The target is a bacterial Hpt domain-containing protein.

Target sequence: MQQHSSNANTAMTRQVNKTGINLRDKCLRPGDDNEAAQQAITRAEQALEHLSVNFDDWIVTESRQLAKSRDDAKAAGFSENALRDLFQAAHNLKGQATTLGYPLADEICASLCRLIDKIPDKSRLPLLLIDQHVDAVRAVVAEGAKGTDNPKASVLAKRLHDVTGDFLAQEAARAGAA

Starting binder sequence: SITILRLLQRKPQNYEVINDPKGQELYRKYDEKYEKEYKASNKDLDPDDVFEIKDKAAEEAKKELRELRRRQ

Computed backbone of the complex, before any changes:
């Protein structure tokens, strides 16, 4: 008398295996447990479809969040909260970008994090240099410049690192820390 | 439209603006000015418009900075 659980799964297994969940496997014995098991399977399928989102979509999303955080910081006059959000967005990309295949974007985000972190008077943050970092991350991601073999992306990352280092040295000398 | 090549072409034009506090002040002024002018003419900024505004702002800041420093 257990035909309806078997028939339902057979009718639903139309060879769409994108999620990786085997819908034909029902651990069913008594009848009423079938609805709870079916809901759990459906929830697992929905969760797996969310997890099937392309990693490239995630890096694009994070690069957009970085740009939004920069826009918010500009609109807020670089308030402490807006700068924290900008730093966090850059730091998140730094932690994720190499894993997602973008070590050059990682380097650029590390440079941006250093810039924000090493300028004590935040009213002295160079918006133009911040914009150049954000634009560079977006371009590297948009062009799919994965790895370290893209010559133009490598030059851009090195330029941003060097310009940032020069700016920070100049600011340290101005502050009289030496 | 945002390309690595376009960004590489910025370096010579922007270095003196980045390393001069007056240059940074002028950049913020022109960036805000052009963004407001663009929004008054159009409702939405796309990424190419944002790059053009920033390039224009950096160029104007550089021009004014050079004039100010020439007088000093």
């Amino acid at each position: 008398m257990q035909q309806h659980s078997s028939n339902a799964n057979t009718a639903m297994t139309r060879q769409v295996n994108k999620t990786g969940i085997n819908l034909r496997d029902k651990c069913l014995r008594p009848g009423d447990d079938n609805e709870a098991a079916q809901q759990a399977i459906t929830r697992a399928e929905q969760a797996l479809e969310h997890l099937s989102v392309n990693f490239d979509d995630w890096i694009v999303t994070e690069s957009r969040q970085l740009a939004k955080s920069r826009d918010d910081a500009k609109a807020a006059g670089f308030s402490e909260n807006a700068l924290r959000d900008l730093f966090q967005a850059a730091h998140n990309l730094k932690g994720q970008a190499t894993t997602l295949g973008y070590p050059l974007a990682d380097e650029i985000c590390a440079s941006l994090c250093r810039l924000i972190d090493k300028i004590p008077d935040k009213s002295r943050l160079p918006l133009l240099l911040i914009d150049q970092h954000v634009d560079a991350v977006r371009a590297v991601v948009a062009e799919g410049a994965k790895g370290t073999d893209n010559p133009k992306a490598s030059v851009l990352a090195k330029r941003l690192h060097d310009v940032t280092g020069d700016f920070l040295a100049q600011e340290a000398a101005r502050a009289g820390a030496a | 439209s945002i390309t690595i090549l376009r960004l590489l072409q910025r370096k010579p034009q922007n270095y003196e603006v980045i390393n001069d506090p007056k240059g940074q002040e002028l950049y913020r002024k022109y960036d805000e000015k052009y963004e407001k002018e663009y929004k008054a003419s159009n409702k939405d900024l796309d990424p190419d418009d944002v790059f053009e505004i920033k390039d224009k702002a950096a160029e104007e800041a550089k021009k004014e900075l050079r004039e100010l420093r020439r007088r000093q």

Every gain, loss and neutral effect reported here is a computational estimate, and every structure is likewise modelled rather than measured.

Trial 1 makes p.Ile4Ala, p.Leu7Phe and p.Arg28Lys in the starting binder, the initial baseline. In the first helix, Ile4 nestles among target Ala139, Val140, Glu143, Lys152, Ala153 and Leu156, and Leu7 meets target Asp135, Ala136 and Leu156. Second-helix Arg28 touches target Phe78 and Leu127. Think of these replacements as a large predicted downgrade to binding. The binder repositions, Ala4 only grazes the target, Phe7 disengages and Lys28 keeps just Leu127. Alanine probably leaves a hydrophobic pocket underfilled.

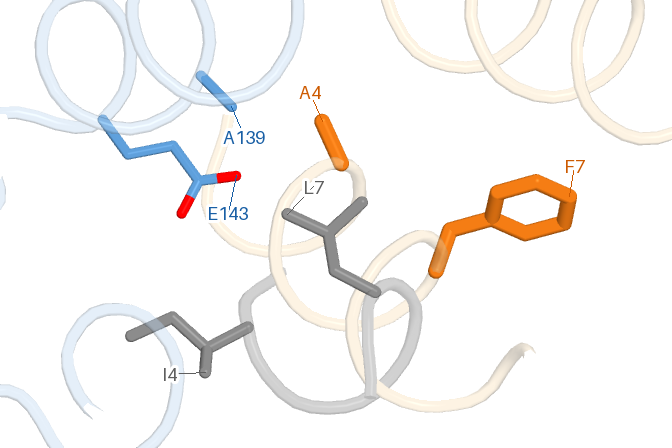
Replacements p.Ile4Ala and p.Leu7Phe near target Ala139 and Glu143, with the old binder overlaid on the new pose, old side chains gray, new ones orange and target residues blue. Throughout, dashed lines are the polar contacts of just the one model drawn; the text counts only contacts that most of the models share.

Trial 2 combines p.Ile4Trp, at that pocket, with p.Leu8Asp and p.Lys11Met further along the helix. Leu8 lies against target Lys152, Val155, Leu156 and Arg159, and Lys11 sits beside that similarly charged arginine. Grafting these onto the baseline loosens its predicted grip. Trp4 reaches only Ala139, and Asp8 keeps only a backbone hydrogen bond to Arg159. These losses apparently outweigh Met11's contacts with target Gln132, Leu156, Arg159 and Leu160.

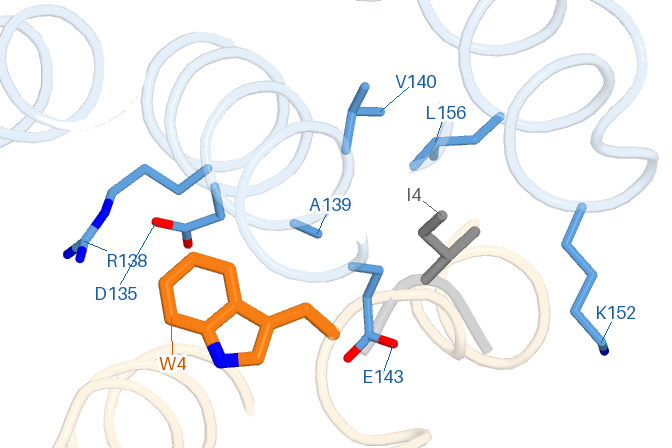
Replacement p.Ile4Trp with target Ala139, Val140, Glu143, Lys152 and Leu156.

Trial 3 pairs p.Ile18Ala with p.Gln24Met. First-helix Ile18 touches target Leu128, Leu129 and Val163, while second-helix Gln24 rests on target Pro126 and hydrogen-bonds to the backbone of Leu127 and Leu128. The computed outcome for target engagement is a large loss. Ala18 no longer reaches Val163, and Met24 keeps its neighbours but cannot replace the amide's hydrogen bonds. Either deficit could be responsible.

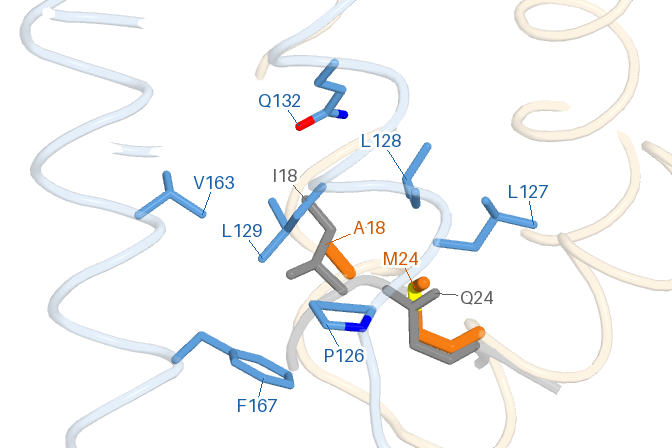
Replacements p.Gln24Met and p.Ile18Ala with target Pro126, Leu127, Leu128, Leu129 and Val163.

Trial 4 tests p.Ile4Leu in the pocket and p.Arg28Lys beside target Phe78 and Leu127. Think of the pair as neutral for predicted binding, so the baseline stays. Leu4 retains isoleucine's partners except Leu156, probably because it has the same size and hydrophobicity. Lys28 loses its hold on the target, suggesting that this position contributes little.

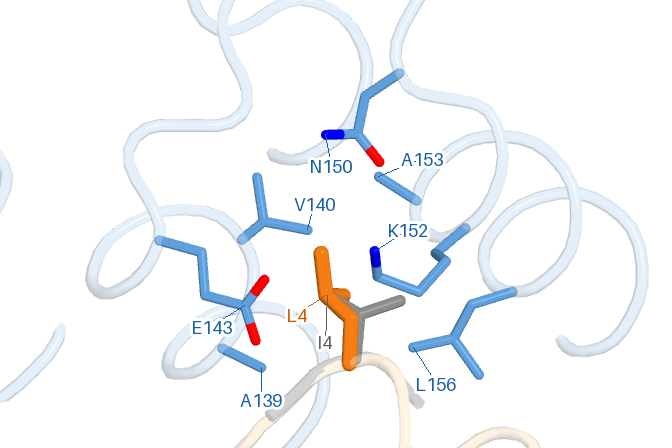
Replacement p.Ile4Leu with target Ala139, Val140, Glu143, Lys152, Ala153 and Leu156.

Trial 5 introduces p.Asn19Phe and p.Lys54Arg. Asn19, late in the first helix, makes a backbone hydrogen bond to target Gln170. Third-helix Lys54 touches target Asp131 and forms a salt bridge with Asp135, close to positively charged Arg70. Grafting both onto the baseline improves its modelled grip, and they are carried forward. Phe19 keeps the hydrogen bond and lies against target Val163, Asp166, Phe167 and Gln170. Arg54 pairs with target Asp71, Asp131 and Asp135. Both the ring's added surface and arginine's broad charged group plausibly help.

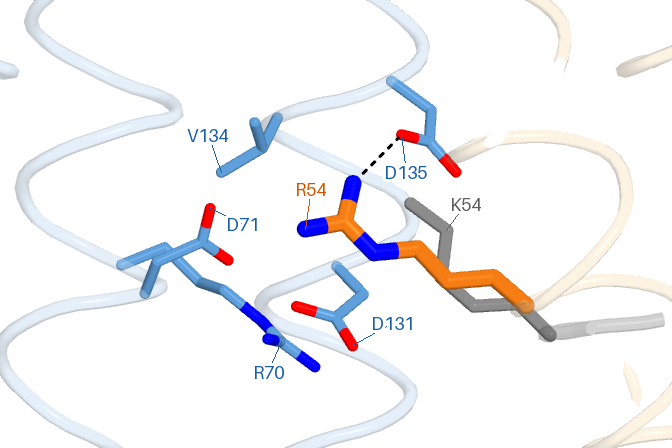
Replacement p.Lys54Arg with target Arg70, Asp71, Asp131 and Asp135.

Trial 6 makes p.Ile4Tyr in the pocket and p.Asp31Tyr in the second helix, where Asp31 forms salt bridges with target Arg70 and Lys74 near the like charge of Asp131. The predicted outcome for engagement is a loss. Tyr4 contacts only Ala139 and Glu143, while Tyr31 leans on Lys74 without pairing charges. Like tryptophan, tyrosine seems too bulky for the pocket.

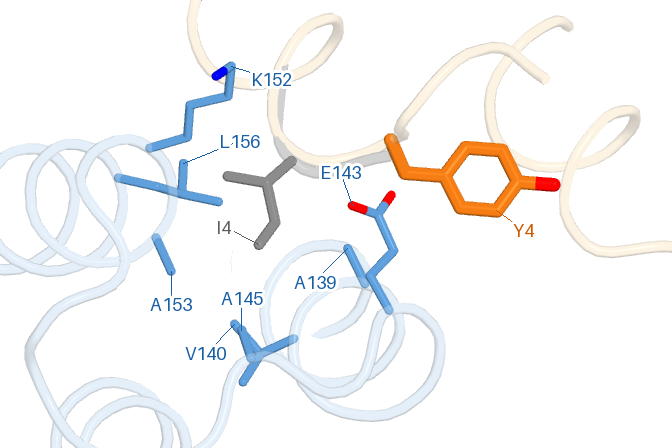
Replacement p.Ile4Tyr with target Ala139, Val140, Glu143, Lys152 and Leu156.

Trial 7 combines p.Ile4Lys and p.Leu8Glu, both at hydrophobic contacts around target Leu156, with p.Tyr27Met. Second-helix Tyr27 covers target Leu127 and Leu128 and hydrogen-bonds to Asp131. Think of this set as a large downgrade to computed binding. The binder settles differently, with Lys4 and Leu7 detached and Met27 touching only Leu128. Glu8 gains a salt bridge to target Lys152, apparently poor compensation for the lost nonpolar packing and tyrosine hydrogen bond.

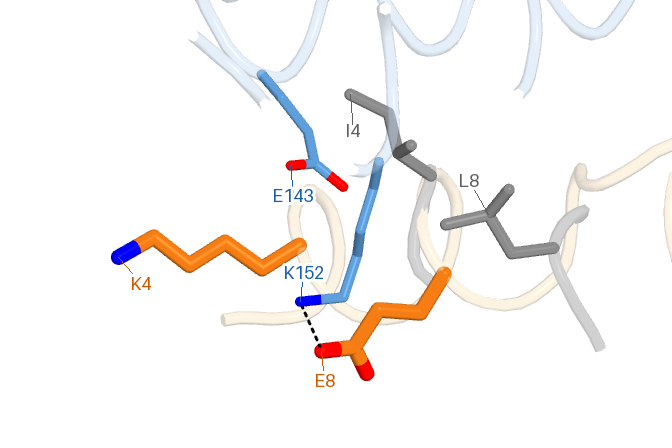
Replacements p.Ile4Lys and p.Leu8Glu near target Glu143 and Lys152, with the old binder overlaid on the new pose.

Trial 8 tries p.Leu7Met and p.Tyr15Ala in the first helix. Leu7 meets target Asp135, Ala136 and Leu156; Tyr15 touches target Val163 and hydrogen-bonds to Asp166. Grafting these onto the baseline leaves its predicted grip about the same, and neither is kept. Met7 preserves leucine's contacts and adds target Gln132, while Ala15 falls out of reach. Either Tyr15 is dispensable or gains elsewhere offset its removal.

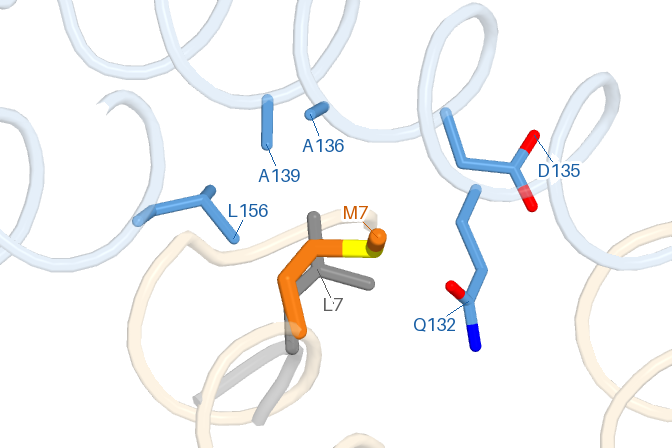
Replacement p.Leu7Met with target Gln132, Asp135, Ala136 and Leu156.

Trial 9 pairs p.Leu5Met, in the first helix against target Lys152, with p.Asp31Met, at the salt bridges to target Arg70 and Lys74. The modelled outcome for engagement is essentially no change, and the baseline stands. Met5 still touches Lys152, and Met31 merely brushes Arg70. Binder Glu35 now pairs with Arg70, perhaps covering for the missing aspartate.

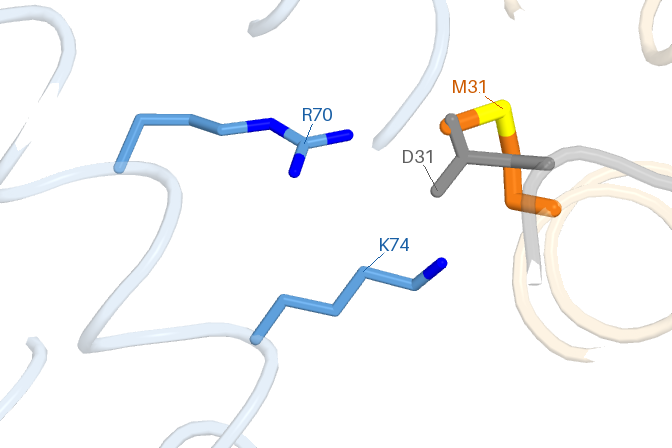
Replacement p.Asp31Met with target Arg70 and Lys74.

Trial 10 makes p.Arg10Asn and p.Phe51Tyr. First-helix Arg10 forms a salt bridge with target Asp135, which third-helix Phe51 only skims. Think of these as neutral for expected binding; neither is retained. Asn10 leaves the interface, while Tyr51 sits more firmly against Asp135. The lost bridge may be redundant, since binder Arg54 also pairs with that aspartate in the baseline.

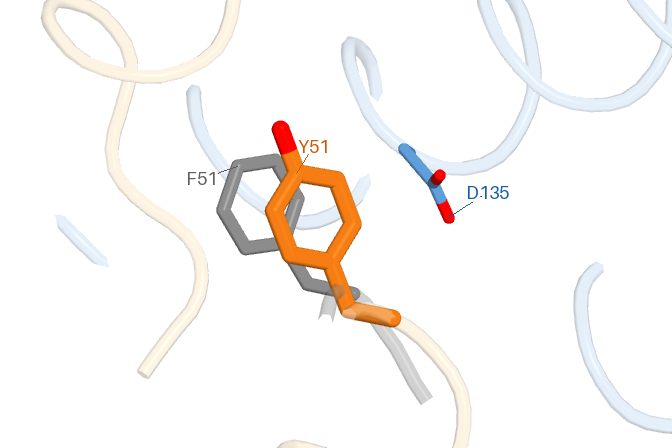
Replacement p.Phe51Tyr with target Asp135.

Trial 11 tests p.Ile2Lys and p.Leu8Met. Ile2, in the opening loop, lightly touches target Glu143, and Leu8 rests on target Lys152, Val155 and Leu156. Grafting the pair onto the baseline leaves its computed grip roughly unchanged, so both are dropped. Lys2 forms no salt bridge with Glu143. Met8 loses Leu156 but keeps the others, suggesting that another nonpolar side chain can serve here.

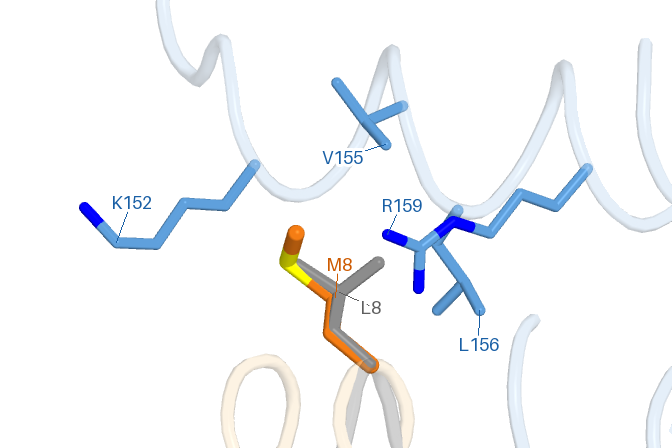
Replacement p.Leu8Met with target Lys152, Val155, Leu156 and Arg159.

Trial 12 repeats p.Leu8Met alongside p.Ile18Gln and p.Arg54Met. Ile18 now touches target Leu128, Leu129 and Phe167, and Arg54 bridges target Asp71, Asp131 and Asp135. The predicted outcome for engagement is a large loss. Met8 touches target Val155 and Leu156, Gln18 trades Phe167 for a hydrogen bond to Leu129's backbone, and Met54 meets Leu128 and Asp131 without salt bridges. Binder Gln24 also loses its hydrogen bonds. Because Met8 was tolerated before, the other two replacements are likelier causes.

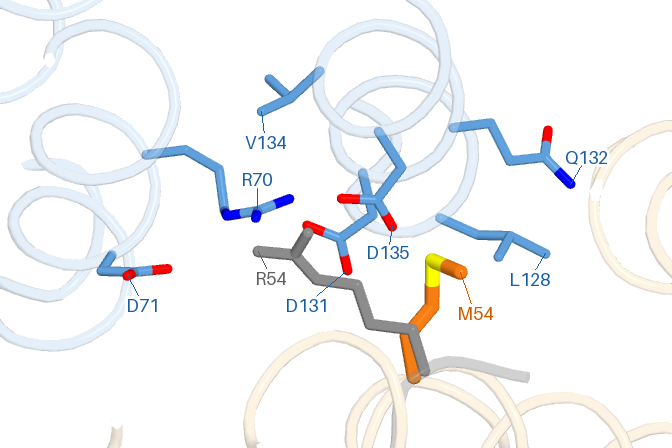
Replacement p.Arg54Met with target Asp71, Leu128, Asp131 and Asp135.

Trial 13 introduces p.Lys11Leu and p.Pro12Glu at first-helix positions that make no lasting target contact in the baseline. Think of them as a predicted upgrade to binding; both enter the baseline. Leu11 settles against target Gln132, Arg159, Leu160 and Val163, much as Met11 did, and Glu12 forms a salt bridge with Arg159. Nonpolar packing and complementary charge probably both help, and removing proline may steady the helix.

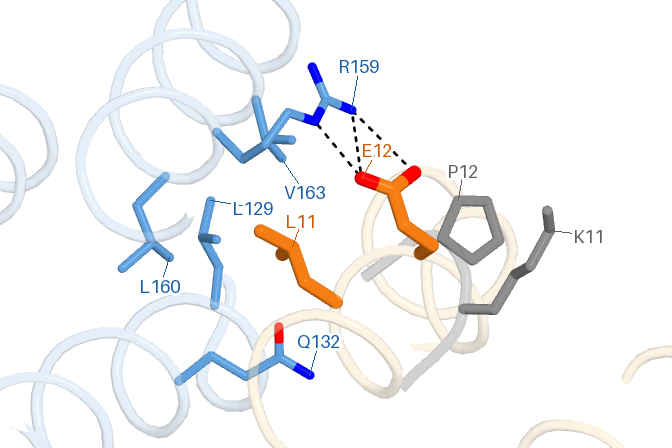
Replacements p.Lys11Leu and p.Pro12Glu with target Gln132, Arg159, Leu160 and Val163, the old binder overlaid on the new pose.

Trial 14 combines p.Asn14Met, p.Tyr27Met and p.Arg54Leu. First-helix Asn14 touches target Leu128, Tyr27 covers Leu127 and Leu128 and hydrogen-bonds to Asp131, and Arg54 engages the target's aspartate cluster. Grafting these onto the baseline greatly loosens its modelled grip. The binder moves, and although Met14 adds target Gln132, Met27 keeps only Leu128 and Leu54 disengages. Losing both polar partners of Asp131 is a likely cause.

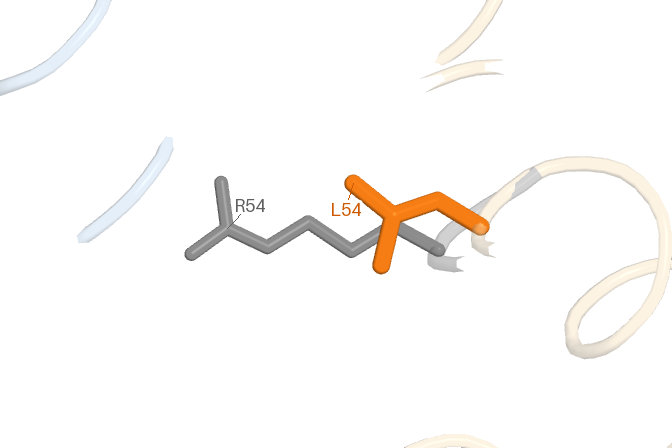
Replacement p.Arg54Leu, with the old binder overlaid on the new pose and no target residue near enough to draw.

Trial 15 makes p.Thr3Ser, p.Leu7Val and p.Val50Met. Loop residue Thr3 grazes target Ala139 and Glu143, Leu7 meets target Asp135, Ala136 and Leu156, and third-helix Val50 brushes target Arg138. The computed outcome for engagement is an improvement, and all three join the baseline. Ser3 and Val7 keep the same partners, while Met50 stays clear. Binder Ile2 gains target Asp135 and Arg138, and binder Leu45 gains Asp71, but Arg54 releases Asp131. These mixed changes do not clearly explain the result.

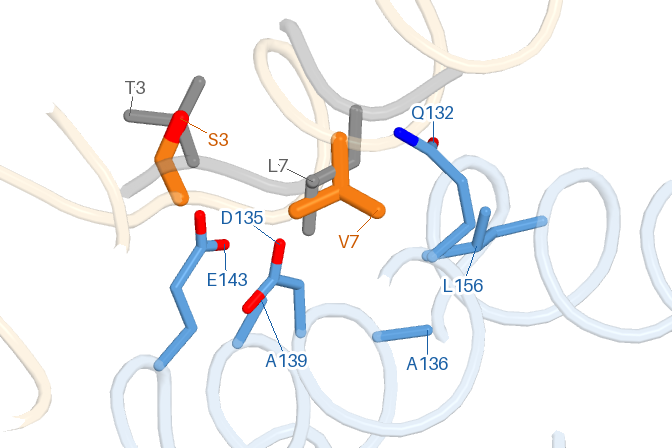
Replacements p.Leu7Val and p.Thr3Ser with target Asp135, Ala136, Ala139, Glu143 and Leu156.

Trial 16 tries p.Val7Phe, p.Tyr15Asn and p.Asp31Trp. Val7 meets target Asp135, Ala136 and Leu156, Tyr15 engages target Val163 and Asp166, and Asp31 pairs with target Arg70. Think of the set as a downgrade to predicted binding. Phe7 adds target Gln132, but binder Ile2 loses Asp135 and Arg138. Asn15 makes only glancing contact, and Trp31 rests on target Lys74 with no salt bridge. Since smaller replacements at these positions were tolerated, the bulky rings may be responsible.

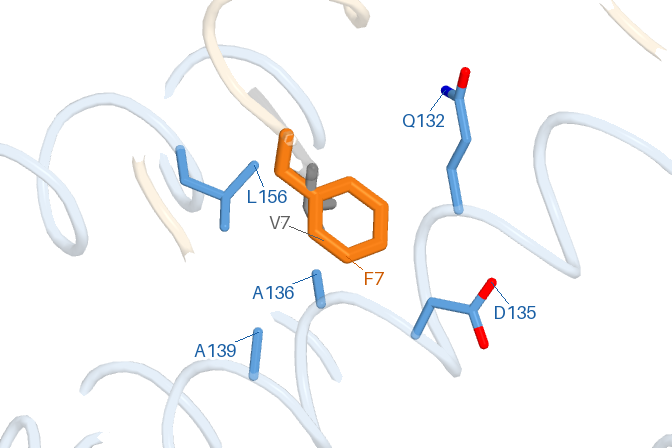
Replacement p.Val7Phe with target Gln132, Asp135, Ala136 and Leu156.

The best design comes from trial 15 and carries p.Thr3Ser, p.Leu7Val, p.Lys11Leu, p.Pro12Glu, p.Asn19Phe, p.Val50Met and p.Lys54Arg. It is predicted to bind far better than the starting design, with a confidently modelled interface.

Final binder sequence: SISILRVLQRLEQNYEVIFDPKGQELYRKYDEKYEKEYKASNKDLDPDDMFEIRDKAAEEAKKELRELRRRQ

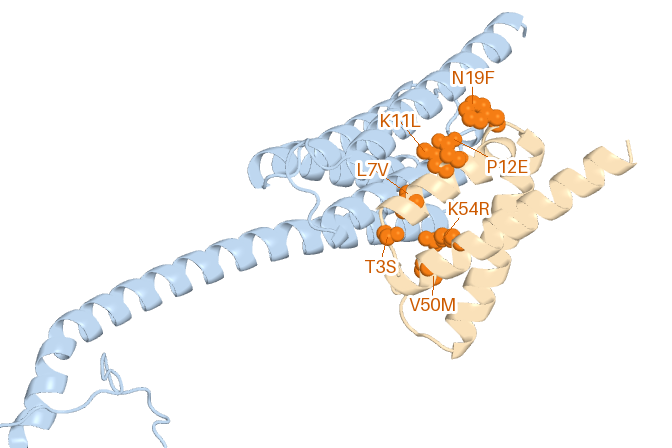
The final complex, with the target pale blue, the binder pale orange and side chains that differ from the start as orange spheres.

Against this target, the predictions favor a nonpolar face along the binder's first helix: isoleucine or leucine at position 4, in the pocket by target Val140 and Ala153, modest nonpolar side chains at 7, 8 and 11 along the stretch from Leu156 to Val163, isoleucine at 18 against Leu128 and Leu129, and phenylalanine at 19 beside Phe167. They also favor matched polar groups, with binder Glu12 facing target Arg159, Gln24 bonding to the backbone of Leu127 and Leu128, Tyr27 bonding to Asp131, and Arg54 near the aspartates, pairing with Asp71 in the final model.

Because replacements come in groups, individual contributions remain inferences. With that caveat, the predictions favor avoiding tiny, aromatic or charged side chains at binder position 4, acids at 8, large rings at 7 and 31, small or polar residues at 18, and purely nonpolar substitutes at 24, 27 and 54.